# Design review: a minibinder against holo-[acyl-carrier-protein] synthase

The starting design is an 80-residue helical minibinder whose second and third helices lie against bacterial holo-[acyl-carrier-protein] synthase. All structures and binding outcomes here are predicted, and none is measured.

Target sequence: MIIGIGTDLVELARIEQICARQGEAFAKRLLAEAEWSDYQACFSHPAQQVKFLAKRWAFKEAVAKALGTGIAQGISFKQLMLTHDSLGKPGVALSGEAAVRAEKLAIDDWQVSISDERHYAVAFVIGQRIIYRDR

Starting design: GIHFSPEQEAIKAEIAAELRAELRRAIREGAPDSELEQIADGFQFEQPTRLRAMGLPVNFRLEVFVVLNDVLAEAIRESQ

Predicted starting complex, target first:
Amino acid sequence: MIIGIGTDLVELARIEQICARQGEAFAKRLLAEAEWSDYQACFSHPAQQVKFLAKRWAFKEAVAKALGTGIAQGISFKQLMLTHDSLGKPGVALSGEAAVRAEKLAIDDWQVSISDERHYAVAFVIGQRIIYRDR
Amino acid sequence: GIHFSPEQEAIKAEIAAELRAELRRAIREGAPDSELEQIADGFQFEQPTRLRAMGLPVNFRLEVFVVLNDVLAEAIRESQ
Repeated sequence: MIIGIGTDLVELARIEQICARQGEAFAKRLLAEAEWSDYQACFSHPAQQVKFLAKRWAFKEAVAKALGTGIAQGISFKQLMLTHDSLGKPGVALSGEAAVRAEKLAIDDWQVSISDERHYAVAFVIGQRIIYRDR
Repeated sequence: GIHFSPEQEAIKAEIAAELRAELRRAIREGAPDSELEQIADGFQFEQPTRLRAMGLPVNFRLEVFVVLNDVLAEAIRESQ
């Protein structure tokens, strides 16, 4: 059963301008500690860093929308983590108030799709409750 | 680009001024940088409610986040 849907779109040029002005401050406020090593270790090129941050912004906004609150009511960016399984499939890991909210909504699974083009990053997420078959 | 209305620019300036005043008070009281960051996070949580009440677009949140980062960085520099 679908519980919530979220989507967000962000312009890469805007994120690039922010990074040029704020340096690492933007990333430090957006990313959880666990995400920081991925940002630094895997993306030493400025264009790759901009895409990384744009995808994370769009993803975190989309998850927050699917929770019904947006970034509000104690739900913050650092509580909303993008994950990948062994095949590279994207998923959602939640902490803090975001995890509490998802539990109250009975969300036990997520579907995530993230894309970027020359000008934009987009994230689309579905929070759902898995309906088990009787066996 | 995104173009913001005079009303949106005024709200952005008001939020920045409010945070700046709060951070300066906390610095006078000896708050560490981690407490200053927590204060800025609190302003982030309050702005969606204010923005919704005024009918402002949700995509303005990125601009507000950026402005609050600037104010926080300024306050930390002034405390050193």

On binder helix 3, Leu62, Phe65 and Val66 cover a hydrophobic patch formed by target Ile15, Ile18, Phe26, Trp57 and Phe77. On helix 2, Phe45 and Pro48 rest on the target loop running from Ala72 to Ser76. Acidic binder side chains pair with a basic rim of target Arg14, Arg21, Arg29 and Lys78. Each step mutates the best design so far, called the parent.

## Helix 3 and its polar neighbors

Step 1 puts methionine in place of Val66 and histidine in place of Asn69, and is expected to reduce affinity. In the parent, Val66 sits against target Ile18, and Asn69 hydrogen-bonds to target Gln22 and Arg29. The mutant cannot be placed reliably; either larger side chain may crowd this edge.

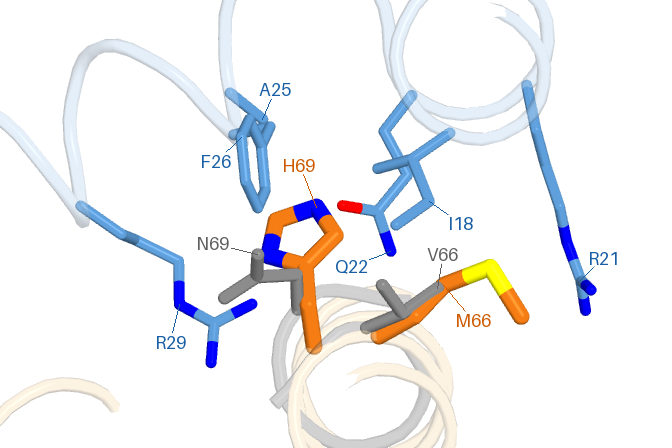
Histidine in place of Asn69 and methionine in place of Val66, with old side chains gray, new ones orange, and target residues, including Ile18, Gln22 and Arg29, blue. Throughout, dashed lines are the polar contacts of just the one model drawn; a bond that most other predictions lack is treated as absent in the text.

Step 2 combines isoleucine in place of Phe45, glutamate in place of Arg52, lysine in place of Arg61 and aspartate in place of Glu63. The set is predicted to be neutral, so the parent stays. Lys61 and Asp63 conserve the salt bridges to target Glu61 and Arg14. Ile45 touches more of the target loop, while binder Glu37 loses target Lys78.

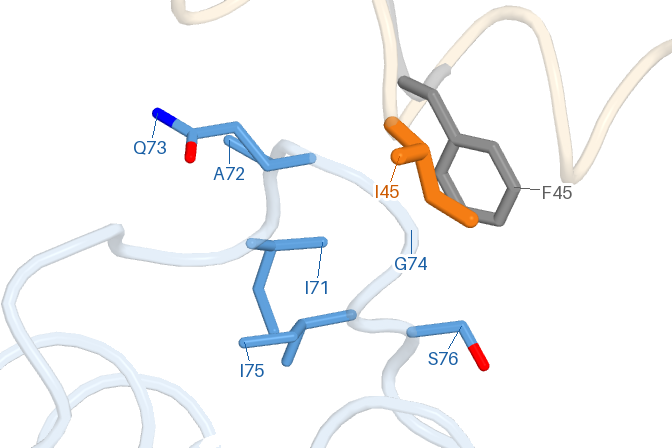
Isoleucine in place of Phe45, beside target Ile71 through Ser76.

Step 3, valine in place of Gly42 with asparagine in place of Arg61, brings a predicted gain and becomes the parent. Arg61 pairs with target Glu61 but lies near the like-charged target Lys65; Asn61 only grazes the surface. Val42 makes no lasting contact, though binder Pro48 now reaches target Ile71, and binder Val58 target Lys65. Charge relief or a firmer helix could contribute.

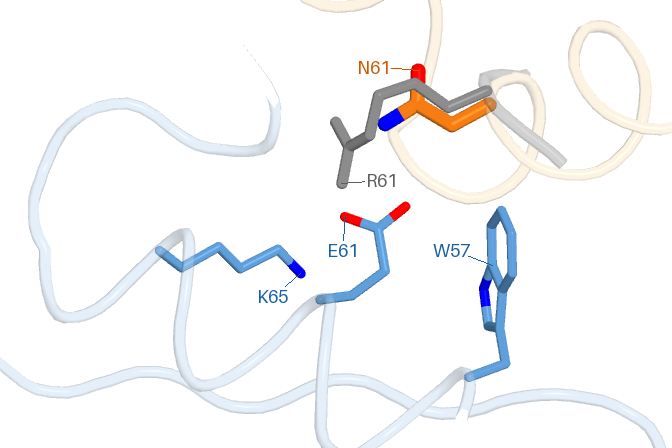
Asparagine in place of Arg61, near target Trp57, Glu61 and Lys65.

## The target loop and the adjoining charges

In step 4, asparagine in place of Phe45 is expected to enhance affinity greatly, and it is kept. In this parent the ring contacts only target Ser76. Asparagine lies against target Ala72 and hydrogen-bonds to the backbone of target Gln73, Gly74 and Ile75. A small amide probably serves this loop better than a poorly seated ring.

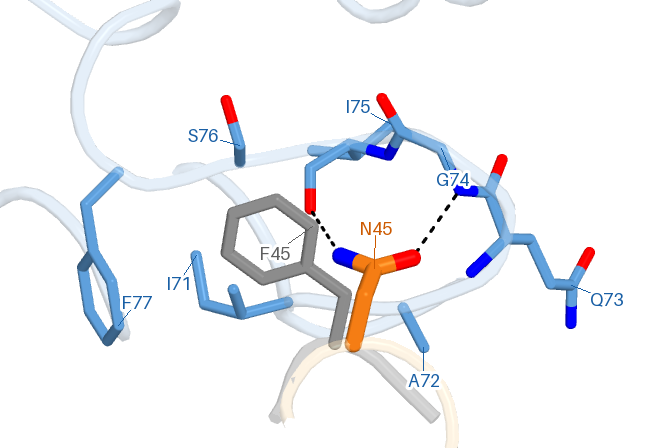
Asparagine in place of Phe45, beside target Ile71 through Phe77.

Step 5 returns arginine in place of Asn61, at a large predicted loss. The salt bridge to target Glu61 reappears, but binder Leu62 loses target Ile15. In this setting, the ion pair may come at the expense of hydrophobic packing.

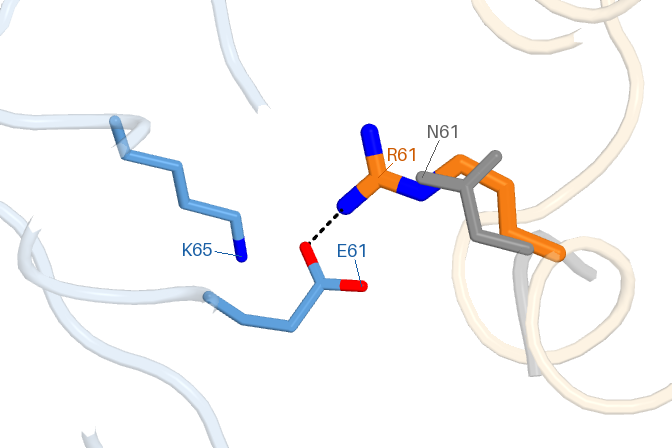
Arginine in place of Asn61, near target Glu61 and Lys65.

Step 6 pairs aspartate in place of Asn45 with alanine in place of Phe65, and is predicted to be highly damaging. No dependable bound arrangement emerges. Aspartate lacks the amide's hydrogen-bond donor, and alanine removes a ring lying against target Phe26, Arg29, Trp57 and Phe77. Either could be responsible.

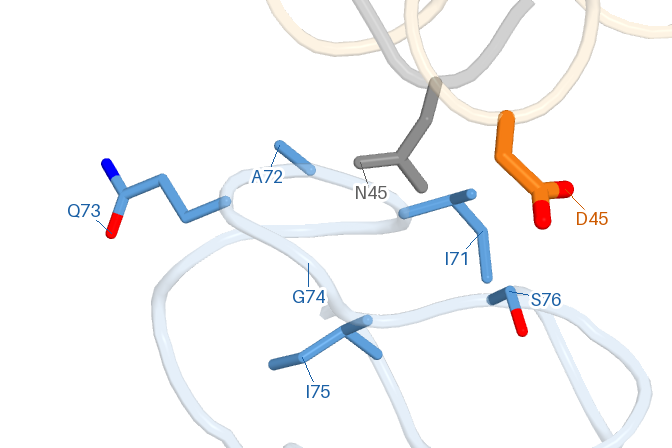
Aspartate in place of Asn45, beside target Ile71 through Ser76.

Step 7 introduces methionine in place of Pro48, glutamine in place of Leu56 and threonine in place of Val58. It outperforms the parent in silico, and all three carry forward. Where proline only brushes the loop, Met48 rests on target Ile71 and Phe77, and it may also regularize helix 2. Thr58 turns a glancing contact with target Lys65 into a hydrogen bond, and binder Thr49 now bonds to the backbone of target Gln73. Position 56 stays out of steady contact.

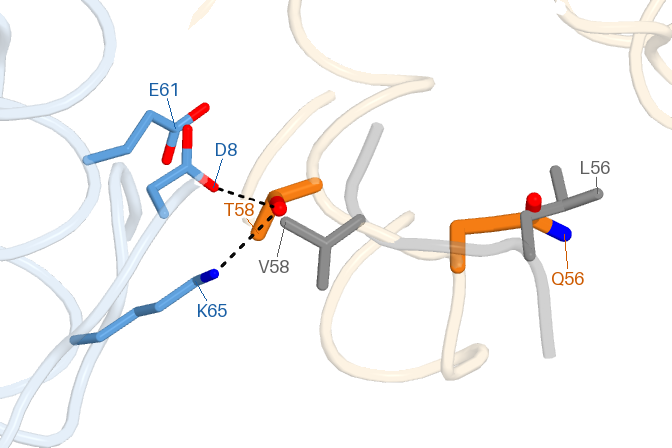
Threonine in place of Val58 and glutamine in place of Leu56, with target Asp8, Glu61 and Lys65.

## The hydrophobic patch, rim and loop

Step 8 tries aspartate in place of Ala40, tyrosine in place of Leu62 and tryptophan in place of Asp70. Affinity is expected to fall sharply. Asp40 gains a salt bridge to target Arg29, but Trp70 forfeits the one to target Arg21. Tyr62 hydrogen-bonds to target Asp8 and gives up leucine's contacts with target Ile15, Ile18 and Phe26, plausibly a poor trade.

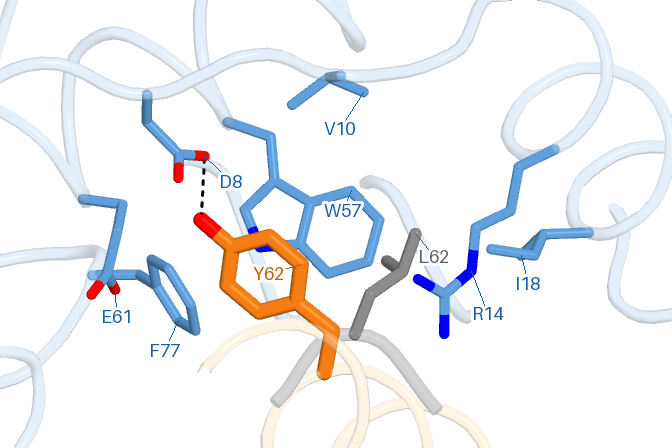
Tyrosine in place of Leu62, among target Asp8, Ile18, Trp57 and Glu61.

Step 9 puts arginine in place of Asn45, glutamate in place of Met48, proline in place of Thr49 and aspartate in place of Asn69. Together they are predicted to be strongly deleterious, and no convincing complex forms. Possible causes include a charge facing target Ile71 and Phe77, and a proline disrupting helix 2.

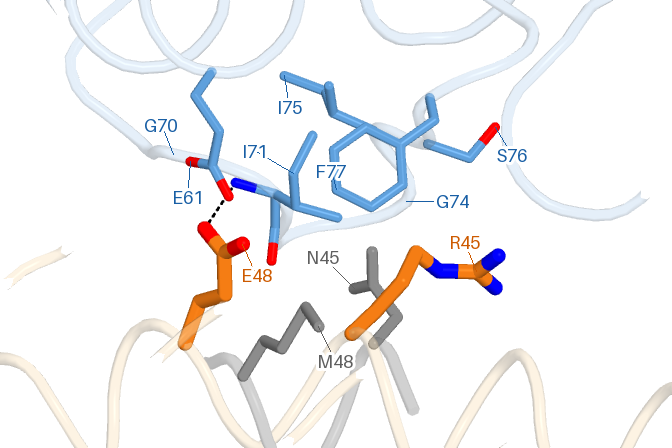
Arginine in place of Asn45 and glutamate in place of Met48, near target Ile71, Ile75 and Phe77.

Step 10 isolates arginine in place of Asn45, which underperforms in silico. Arginine keeps the backbone hydrogen bond to target Gln73 but loses those to target Gly74 and Ile75. Binder Met48 and Thr49 also lose loop contacts, suggesting that the long side chain unsettles its neighbors.

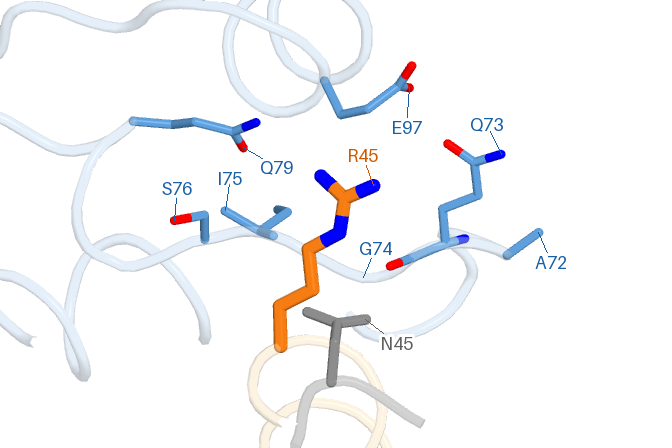
Arginine in place of Asn45, beside target Ala72 through Ser76.

Step 11, phenylalanine in place of Asn45 with glutamate in place of Val66, gives a large predicted loss. The ring again reaches only target Ser76, and the amide's hydrogen bonds vanish. Glu66 bridges to target Arg14 and Arg21, but its charge beside target Ile18 may be costly.

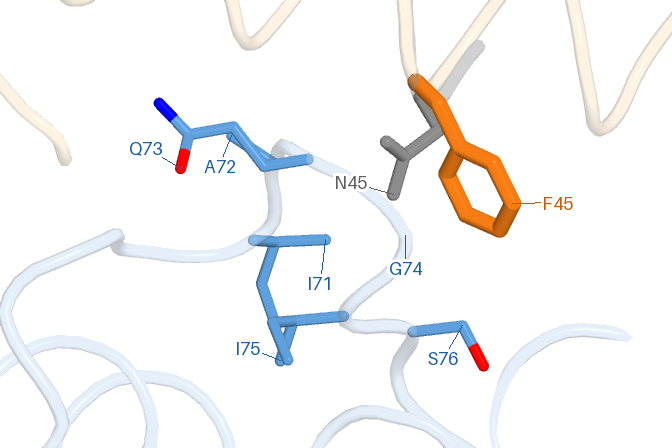
Phenylalanine in place of Asn45, beside target Ile71 through Ser76.

Step 12 brings leucine in place of Glu22, asparagine in place of Thr49 and aspartate in place of Val66, and is expected to reduce affinity substantially. Binder position 22 has no stable contact either way. Asn49 loses the backbone bond to target Gln73. Asp66 pairs with target Arg21, yet again sets a carboxylate against nonpolar target Ile18, a possible shared fault with step 11.

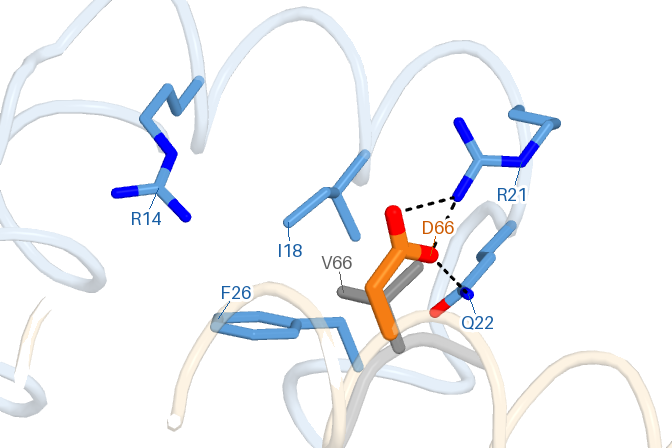
Aspartate in place of Val66, near target Ile18, Arg21 and Gln22.

Step 13 combines arginine in place of Ala10, phenylalanine in place of Asn45, glutamate in place of Thr58 and arginine in place of Asn61. The combination is predicted to be advantageous and becomes the parent. The binder shifts, and Phe45 now nestles among target Ala64, Ala72, Ile75, Ser76, Phe77 and Leu80. Arg61 bridges to both target Asp8 and Glu61, although target Lys65 remains close. Glu58 trades the hydrogen bond to target Lys65 for one to target Trp57, despite lying near those same two acids. Arg10 makes no steady contact. The new seating may explain why residues from earlier losing steps now fit, but no single mutation can take the credit.

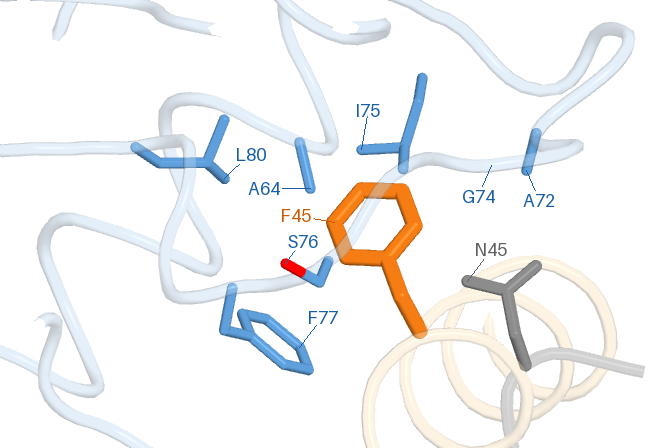
Phenylalanine in place of Asn45, among target Ala64, Ala72, Ile75, Phe77 and Leu80.

## Around target Arg29 and the aromatic cluster

Step 14 places phenylalanine in place of Ile2, glutamine in place of Phe45 and methionine in place of Phe65, and underperforms badly in silico. Phe2 adds contact with target Glu11, and Met65 keeps the ring's partners, though perhaps less snugly. Gln45 retains only target Ser76, and binder Glu37 loses its salt bridge to target Arg29.

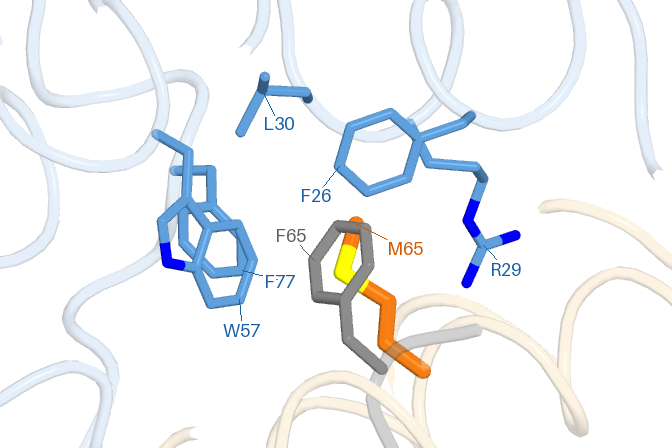
Methionine in place of Phe65, among target Phe26, Arg29, Trp57 and Phe77.

In step 15, methionine in place of Gln44 and glycine in place of Ala53 are predicted to be tolerated, without gain, so the parent stands. Met44 lies more fully against target Arg29, while Gly53 gives up a faint touch on target Thr69. These changes may be minor or may cancel.

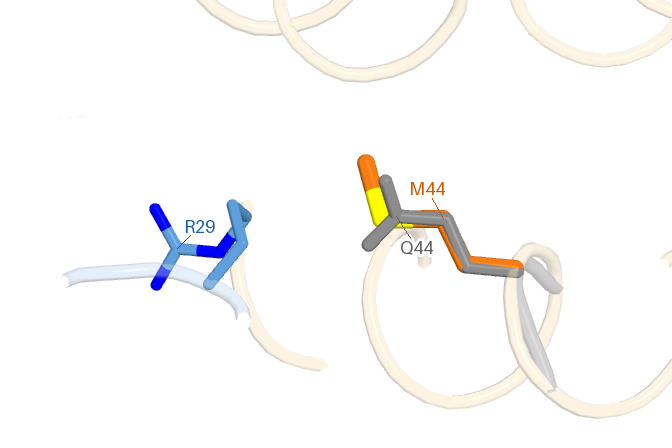
Methionine in place of Gln44, beside target Arg29.

With leucine in place of Glu37 and isoleucine in place of Phe65, step 16 is predicted to be severely damaging. The mutant finds no trustworthy docking position. Leucine cannot replace the salt bridges to target Lys28 and Arg29, and branched isoleucine probably fits the aromatic cluster less well than a flat ring. Their effects cannot be separated.

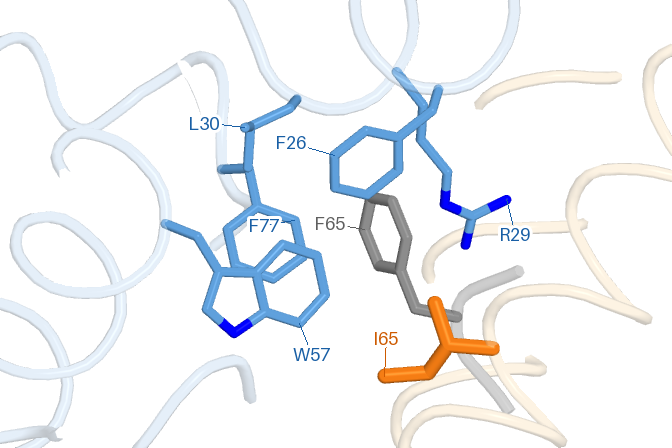
Isoleucine in place of Phe65, among target Phe26, Arg29, Trp57 and Phe77.

## What the target wants

The best design comes from step 13, with a large predicted gain over the start. It differs by Arg10, Val42, Met48, Gln56 and Glu58, while Phe45 and Arg61 are the original residues restored.

Final design: GIHFSPEQERIKAEIAAELRAELRRAIREGAPDSELEQIADVFQFEQMTRLRAMGQPENFRLEVFVVLNDVLAEAIRESQ

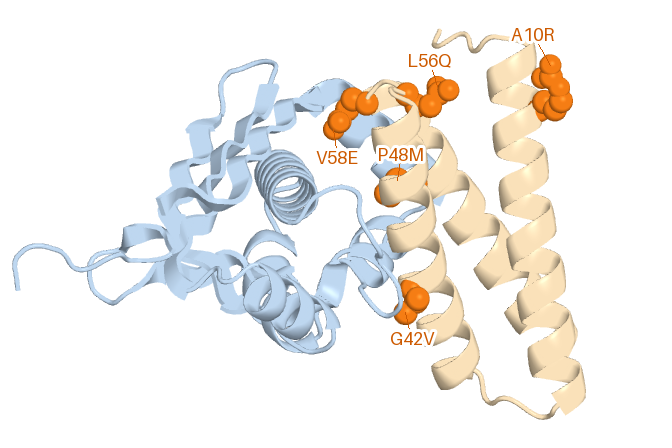
The final complex, with the target pale blue, the binder pale orange and side chains that differ from the start as orange spheres.

The predictions favor a nonpolar face on binder helix 3, with Leu62, an aromatic Phe65 and a compact Val66 over target Ile18, Phe26, Trp57 and Phe77. Around it, binder Glu37, Asp41, Glu63 and Asp70 meet the basic rim, and Asn69 hydrogen-bonds to target Gln22. Support for these positions comes from contacts and combined mutations only.

At the target loop, the predictions favor two options for binder position 45: asparagine bonded to the backbone, or phenylalanine when it can reach target Ala64, Phe77 and Leu80. Both fare best in designs that also carry Met48. Binder position 61 likewise depends on context: asparagine is preferred alongside Asn45, while arginine fits the shifted arrangement with Phe45 and Glu58.

The predictions disfavor arginine at binder position 45, and combinations that acidify position 66, remove the Phe65 ring or put tyrosine at 62. Several losing designs gain a salt bridge, so a new ion pair should be weighed against the packing and backbone hydrogen bonds it displaces.